# A nanobody against the ribonuclease P protein component

The target was the ribonuclease P protein component from Candidatus Saccharibacteria.

Target sequence: MLERRFRFHGQGGLRWLYRKGRSVSNQHMSLKYSRNASRVHSRFTVVVTKKVYKAAAKRNRIRRRVYEIVRRHWQQIEAPYDIALTVRDPLALVMPPEELSQAVLGLLASARLLKNQQVEGGLK

Starting nanobody, numbered sequentially rather than by an antibody scheme: QVQLVESGGGLVQSGDSLRLSCTASGRHTSQDYNGWYRQAPGKRRELVADIIVHMVGYYADSVKGRFTISRDNTKDTVYLQMNSLKPEDTAVYYCNADGGHNHLRYWGKGTQVTVSS

Predicted starting complex, target first:
């Protein structure tokens, strides 16, 4: 589980991110992000609404699954950014772990938020 | 490529109602953000109302209780129902949405609303 100090607190910053932040998406989820130079660490939140599942337990399971992926890769994620990942696909509840990781990491890579992307053709 | 097209503006009397529509065409938007903004002559563009992740996020104090934002996901259309219109609501109204596949945000060309006393 991602540490609380690396998660969003308060609705104002999250609303600003949806209004003004940059966005990438795939068929399952979207990522909103913006650089926040006033902070040292990135902040991450996972948004799952009642439209995806009415049962809170199911929404919380999706959040836990995604936060664990983010936790495992935290050192590879660029800082300082405010980042919100919105899960719209109910399959995120049961999707095989490797597929869910690829969906999350693919968005982070597309947003250029992964530090250690391989550079093809490195010499010397 | 996404295009946003506003419609439903016009000239009306004080107290009248109008319904603005904003329809997205082309590639899919992310559907995470839809907003209505307005700009009166000589004024800054201001946020009127928005929807963030399928929930109403904001109404400006000047329109609260009179305007209602809504969305029809099946038609990729966002509405602004404007009741009890006042002359101070006169402005060009713009819709705004985030892009689904790239970093871009999209603005419509705007629709004029003019409210006479």
């Amino acid at each position: 589980m991602l540490e609380r100090r690396f998660r969003f607190h308060g609705q104002g910053g999250l609303r600003w991110l949806y209004r003004k932040g940059r966005s990438v998406s795939n068929q399952h989820m979207s990522l909103k992000y913006s650089r926040n130079a006033s902070r040292v660490h990135s902040r991450f939140t996972v948004v799952v609404t009642k439209k995806v599942y009415k049962a809170a337990a199911k929404r919380n399971r999706i959040r836990r699954r995604v936060y664990e992926i983010v936790r495992r890769h935290w050192q590879q994620i660029e800082a300082p950014y405010d980042i919100a990942l919105t899960v719209r696909d109910p399959l995120a509840l049961v999707m095989p772990p490797e597929e869910l990781s690829q969906a999350v990491l693919g968005l982070l890579a597309s947003a250029r938020l992964l530090k250690n992307q391989q550079v093809e053709g490195g010499l010397k | 490529q996404v295009q946003l097209v506003e419609s439903g503006g016009g000239l009306v009397q004080s107290g009248d109602s109008l319904r603005l529509s904003c329809t997205a065409s082309g590639r899919h938007t992310s559907q995470d953000y839809n907003g209505w903004y307005r700009q009166a002559p000589g004024k800054r563009r201001e946020l009127v109302a928005d929807i963030i992740v399928h929930m109403v996020g904001y109404y400006a104090d000047s329109v609260k209780g009179r305007f209602t934002i809504s969305r029809d996901n099946t038609k990729d259309t966002v509405y602004l129902q404007m009741n009890s219109l006042k002359p101070e609501d006169t402005a060009v109204y713009y819709c705004n949405a985030d892009g689904g596949h790239n970093h871009l945000r999209y603005w419509g060309k705007g629709t004029q609303v003019t409210v006479s006393s």

Every structure and every effect on binding described here came from a computer model's judgment of the interface, not from measurement.

## Around the target's Y18 and R19

In round 1, D50T+I52S+G99N+R105D scored far below the starting design, our first reference. The binder's D50 had formed a salt bridge with target R19, and I52 had rested against target R15 and Y18. Binder R105 had hydrogen-bonded to the target backbone at Y18, R19 and G21. The variant could not be placed reliably, perhaps because it gave up charge pairing and hydrophobic contact together.

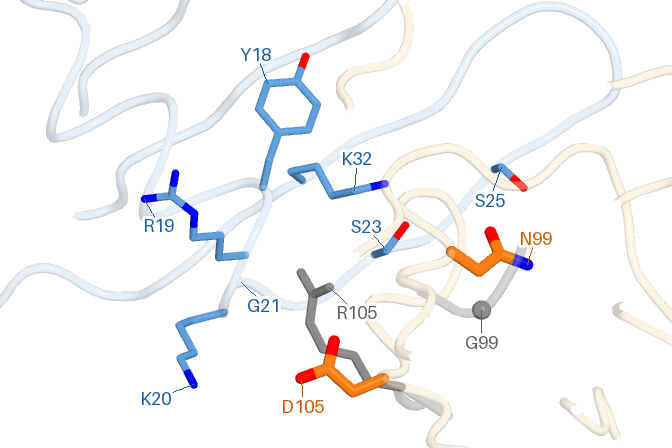
R105D and G99N are overlaid on the reference pose near target Y18, R19 and S23, with old side chains gray, new ones orange and target residues blue. Each close-up shows one of several predicted models, with close polar atoms joined by dashes; a bond that most other predictions lack is treated as absent in the text.

Round 2, Y33K+G57P, was predicted to destabilize the complex. The binder's Y33 ring had lain against target Y18 and R19, which the lysine only grazed, and binder R105 lost its packing on R19. Trading a ring for a positive charge beside an arginine was the likely cost, since position 57 made little contact either way.

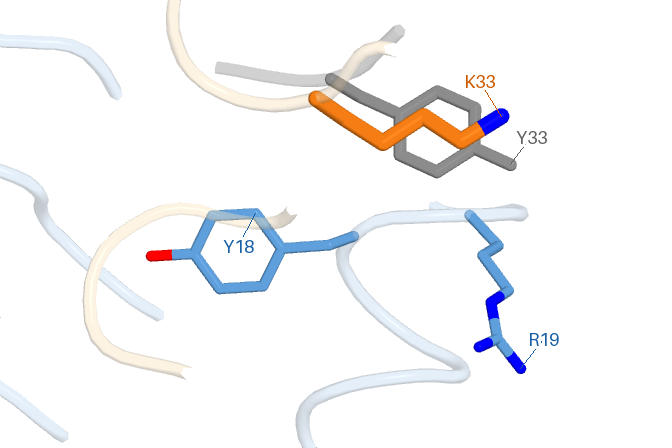
Y33K is shown beside target Y18 and R19.

Next came Y33F+I52E+G57D+G100Y, and round 3 scored well below the reference, with no dependable pose. Phenylalanine kept the ring at binder position 33, but glutamate put a charge where I52 had offered target R15 and Y18 a hydrophobic surface. That may have hurt, as may the bulk added at position 100.

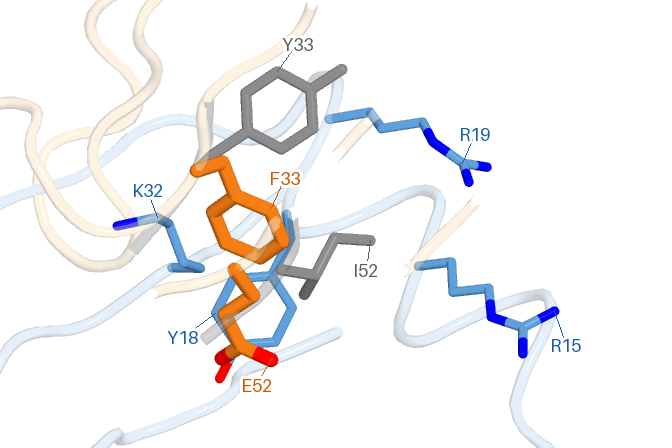
I52E and Y33F are overlaid on the reference pose near target R15, Y18 and R19.

Round 4, V53I+G57P+N102Q+R105M, scored above the reference and replaced it. Binder I53 touched target Y18 and T49 as valine had, while positions 57 and 102 stayed peripheral. M105 gave up the arginine's backbone hydrogen bonds, and binder D32 lost its salt bridge to target K32. Those losses did not explain the gain, although removing a positive charge near a basic surface might have helped.

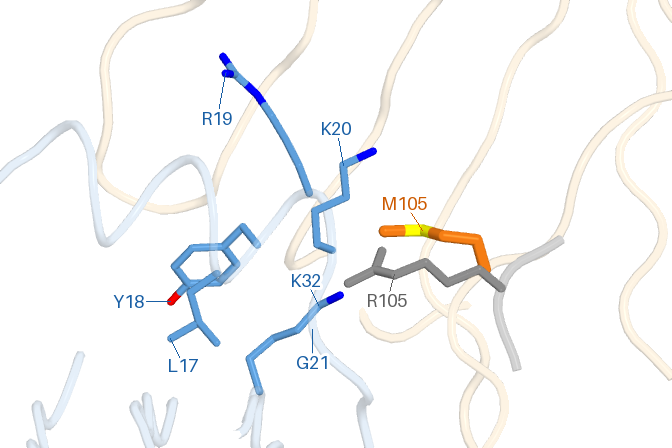
R105M is shown with target Y18, R19, K20 and G21.

For round 5, I53S+G99Q, the prediction was a less stable complex. Serine left target Y18 and hardly reached T49, and glutamine lost the binder glycine's faint contact with target S23. Binder Y58 gained contact with target R15, apparently too little to compensate.

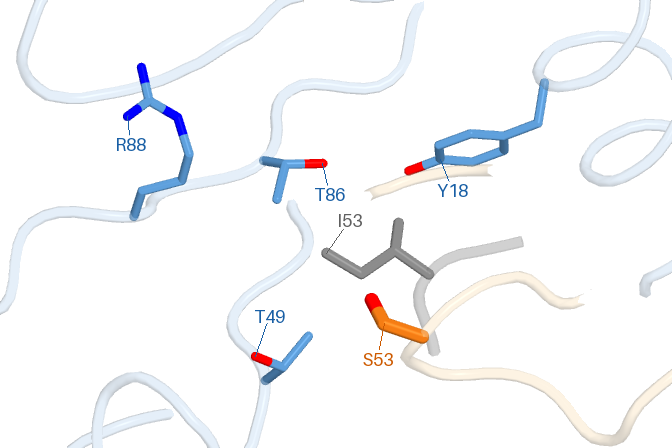
I53S is shown near target Y18 and T49.

## CDR1, CDR3 and the target's strands

D32K+G100Y, in round 6, was predicted to destabilize the complex severely and yielded no trustworthy pose. The binder's D32 had touched target Y18, hydrogen-bonded to target S30 and paired with target R88. A lysine there would probably face repulsion, while tyrosine at 100 might have crowded target V24 and S25.

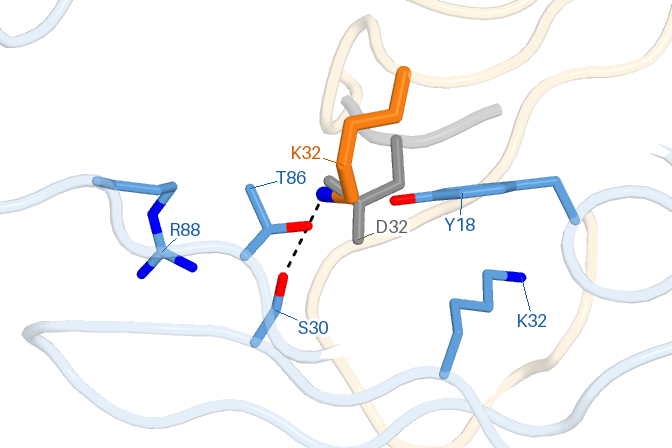
D32K is shown among target Y18, S30, K32 and R88.

Round 7 combined I52T+D98L+G99P+H101K and scored far below the reference. Leucine could not replace the salt bridge from binder D98 to target K32, and threonine offered target R15 and Y18 less hydrophobic surface than isoleucine. With no reliable pose, the blame could not be divided.

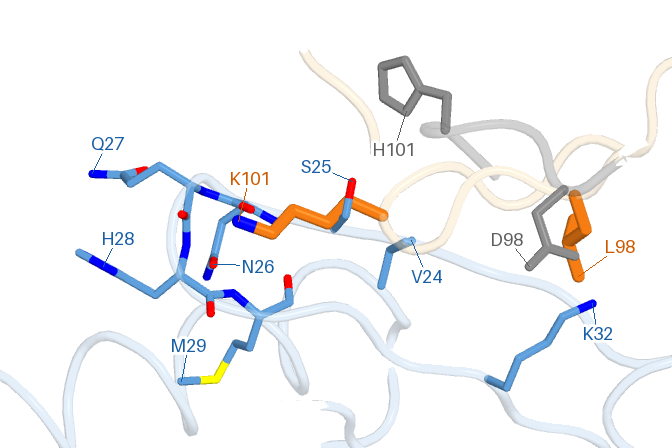
D98L and H101K are overlaid on the reference pose near target V24, S25 and K32.

Round 8, Q31I+D32G, scored below the reference. Binder I31 gained packing against target S30 and K32, where glutamine had merely brushed R88. Glycine at 32, however, lost the aspartate's polar bonds and most of its contact with target Y18, which suggested that a side chain was useful there.

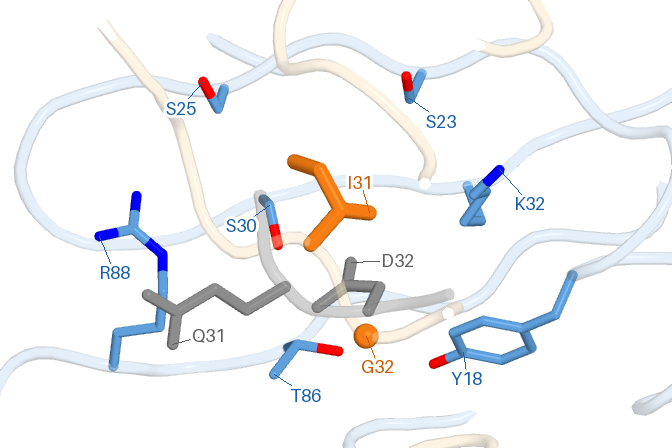
Q31I and D32G are shown with target Y18, S30, K32 and R88.

With S30Q+Y33E, round 9 brought a large predicted destabilization and no settled pose. Binder S30 had bonded to target R88 through its backbone, which glutamine could in principle also do. The likelier cause was losing the binder's ring against target Y18 and R19, since neither charged replacement for it had fared well.

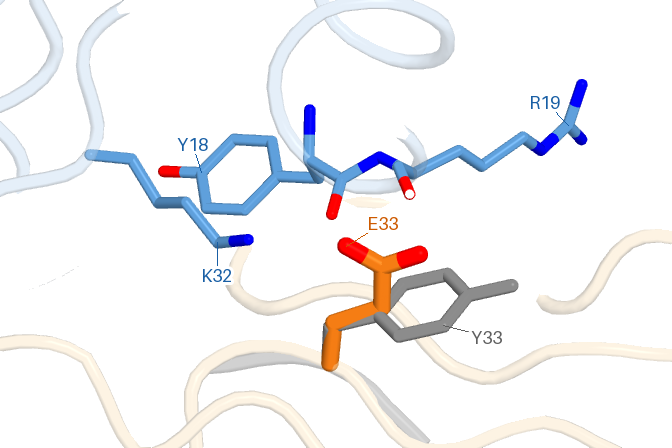
Y33E is overlaid on the reference pose beside target Y18 and R19.

Round 10, D32T+L104E, was predicted to stabilize the complex and became the reference. Binder L104 had only skimmed target R22, whereas glutamate formed a salt bridge with it. Threonine at 32 kept the packing on target Y18 but surrendered the bonds to target S30 and R88, and binder I53 loosened from Y18 and T49. The new charge pair plausibly outweighed these losses, though neither edit was tested alone.

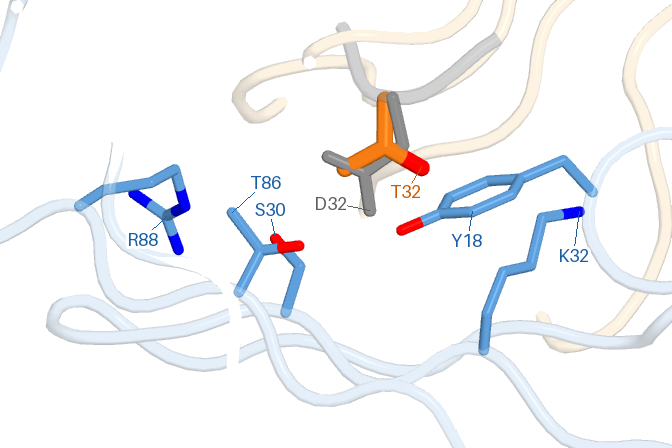
D32T is shown with target Y18, S30 and R88.

## CDR2 and the neighboring loops

In round 11, I53T+M55L+V56P+D98S scored far below that reference. Binder L55 kept methionine's contacts with target Q11, L14 and R15, P56 kept a backbone bond to R15, and T53 settled against target T49. But S98 reduced the salt bridge with target K32 to a hydrogen bond. Binder T29 also let go of target S25, and binder H54 of Y18. These losses seemingly mattered more than new contacts from binder Y58 and H101.

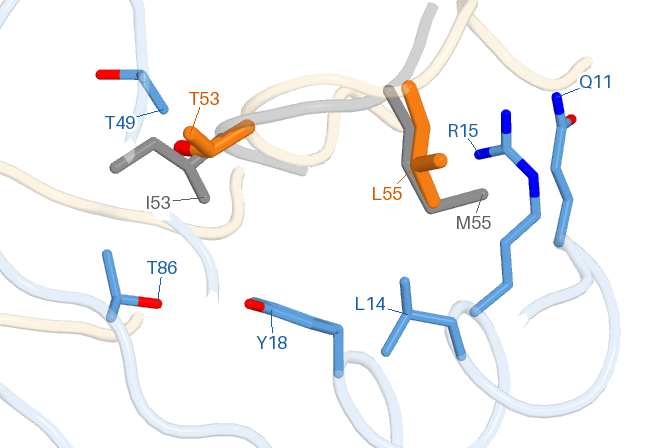
M55L and I53T are shown near target Q11, L14, R15 and T49.

A steep drop in predicted stability accompanied round 12, H54Q+G99I. The binder's H54 had sat against target Y18 and V47; glutamine kept V47 and bonded to the backbone of target V48, but left Y18. I99 found no lasting contact. Although binder S30 and I53 gained contacts, T29 lost target S25, and H103 lost its packing on target R22 and its backbone pairing with S23. One of the edits may have unsettled CDR3.

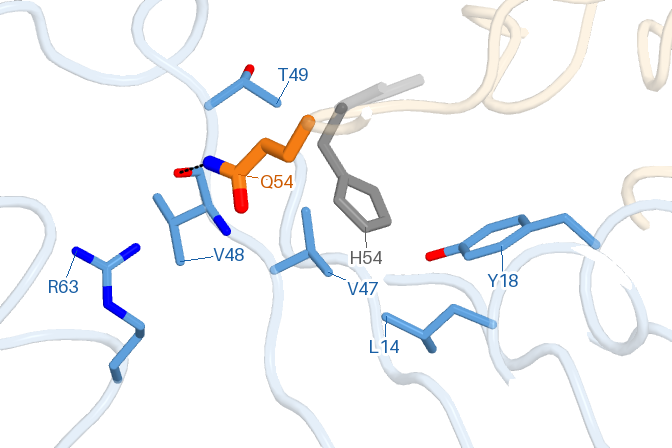
H54Q is shown among target Y18, V47 and V48.

Round 13, S30E+T32V+V56Y+G100S, scored a long way below the reference. Locally it looked attractive: binder E30 reached target T49 and K51, V32 still touched Y18, and Y56 added packing on Q11. Yet the nanobody shifted, pulling its H54 off target Y18 and V47 and its T29 off S25. Fresh contacts, including a salt bridge from binder D76 to target K51, apparently could not make up for this.

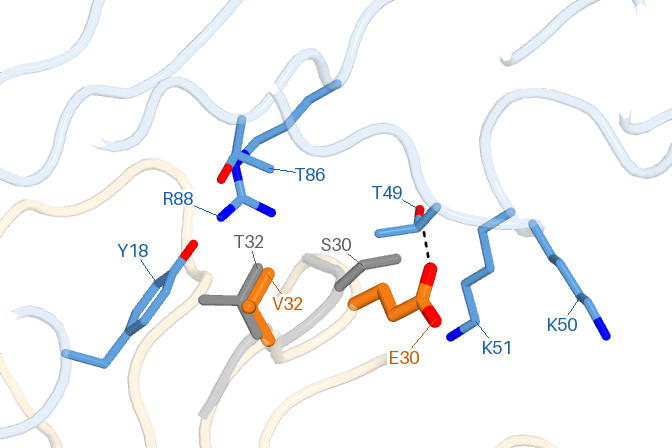
T32V and S30E are shown near target Y18, T49 and K51, with the old binder overlaid on the new pose.

## CDR3 and the target's R22 to S25

T32V+D50E+P57D+H103W, round 14, was predicted to destabilize the complex greatly, leaving no credible pose. In the reference, binder D50 bridged target R15 and R19. Binder H103 lay against target R22 and V24, paired backbones with S23 and hydrogen-bonded to the target's Y33. A longer acid or a bulkier ring might have spoiled either fit.

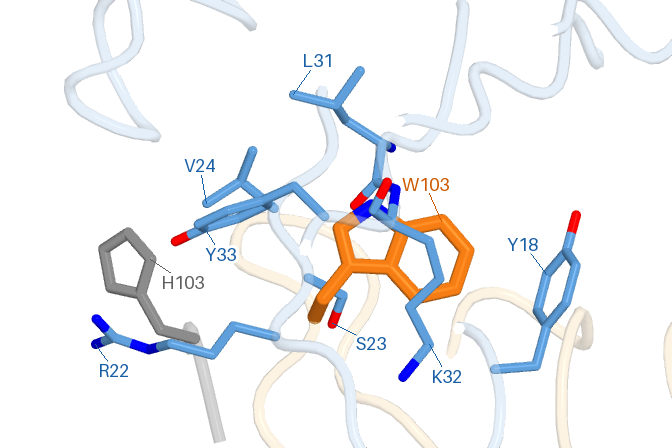
H103W is overlaid on the reference pose near target R22, S23, V24 and Y33.

Round 15, I53G+Y58D+H103D+E104R, scored far below the reference, with the nanobody in a different pose. Binder D58 paired with target K58, where tyrosine had rested on R19. Binder D103 paired with target R72 but sat near the like-charged E68, while G53 held nothing and R104 hardly touched the target. Reversing the charge opposite target R22 plausibly helped dislodge the earlier arrangement.

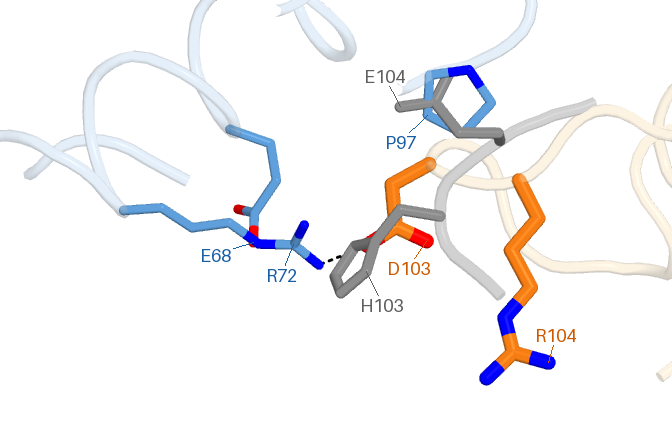
H103D and E104R are shown near target E68, R72 and P97, with the old binder overlaid on the new pose.

In round 16, H54V+Y58Q+D98A+G100Y was predicted to be strongly destabilizing, and its placement was uncertain. It removed the binder rings that had met target Y18, V47 and R19, along with the acid paired with target K32. Any of these losses, or the bulk at 100, could have contributed.

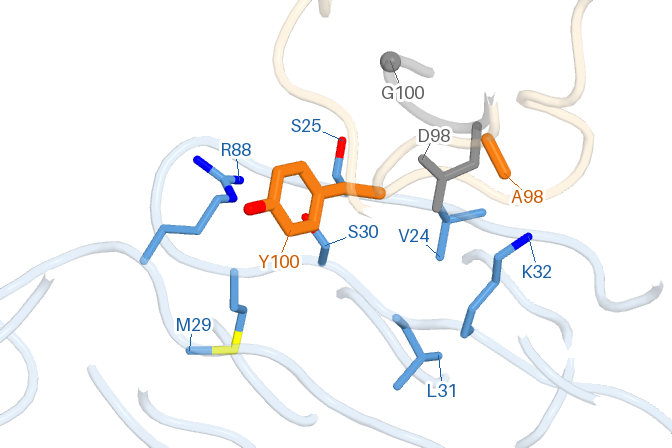
G100Y and D98A are overlaid on the reference pose near target S25 and K32.

Round 17, I53L+P57T+Y58M+G100S, fell far below the reference and gave no convincing pose. Of these binder positions, only Y58 had made substantial contact, with target R19. Losing that ring, or altering loop shape at the proline or glycine, might have been responsible, but the contacts could not decide it.

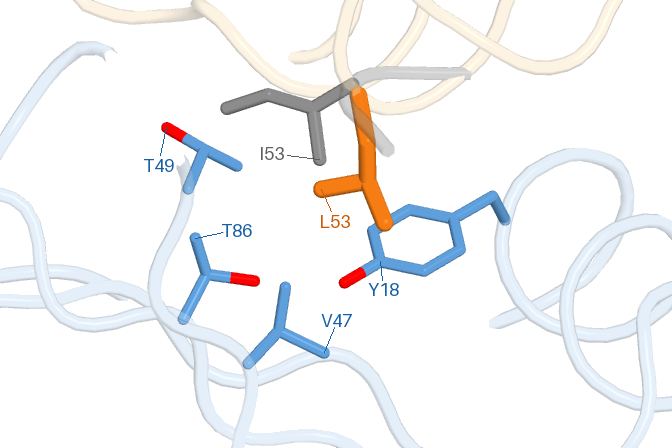
I53L is shown near target Y18, V47 and T49.

Round 18, T29V+Y58L+G99E+H101Y, scored much lower than the reference, again without a reliable pose. Valine lacked the hydroxyl available to binder T29 for bonding to target S25, and leucine removed the ring against target R19. Binder G99 and H101 had made little or no contact, so their part remained unclear.

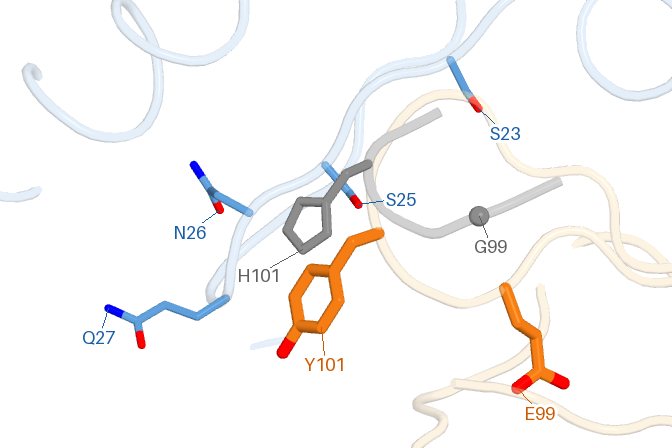
H101Y and G99E are overlaid on the reference pose near target S23 and S25.

## What the target wants

The best design came from round 10 and carried D32T+V53I+G57P+N102Q+L104E+R105M. It scored far above the starting nanobody, with a confidently predicted interface.

Final sequence: QVQLVESGGGLVQSGDSLRLSCTASGRHTSQTYNGWYRQAPGKRRELVADIIIHMVPYYADSVKGRFTISRDNTKDTVYLQMNSLKPEDTAVYYCNADGGHQHEMYWGKGTQVTVSS

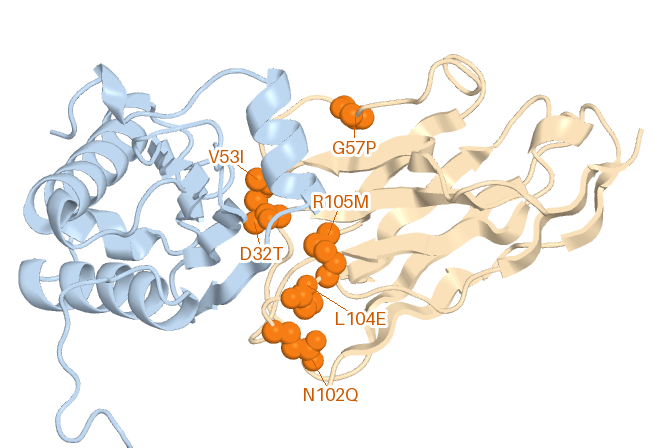
The final complex is shown with the target pale blue, the binder pale orange and the side chains that differ from the start as orange spheres.

Because the edits came in groups, each preference remained an inference. The predictions favored acids facing the target's basic residues: binder D50 for R15 and R19, D98 for K32, and E104 for R22. They also favored rings and hydrophobic side chains along the target helix, with binder Y33, L47, I52, H54, M55 and Y58 covering the stretch from Q11 to R19. Around these, the best design used a small threonine at 32 against target Y18, a hydroxyl at 29 for target S25, and a histidine at 103 along the target's R22 to V24 strand.

The predictions argued against charges at binder positions 33 and 52, positive residues at 32 and 104, and replacing the glycines at 99 and 100, which may help shape CDR3. Above all, they disfavored gaining peripheral contacts at the expense of the hold on target Y18, R19 and the neighboring strands.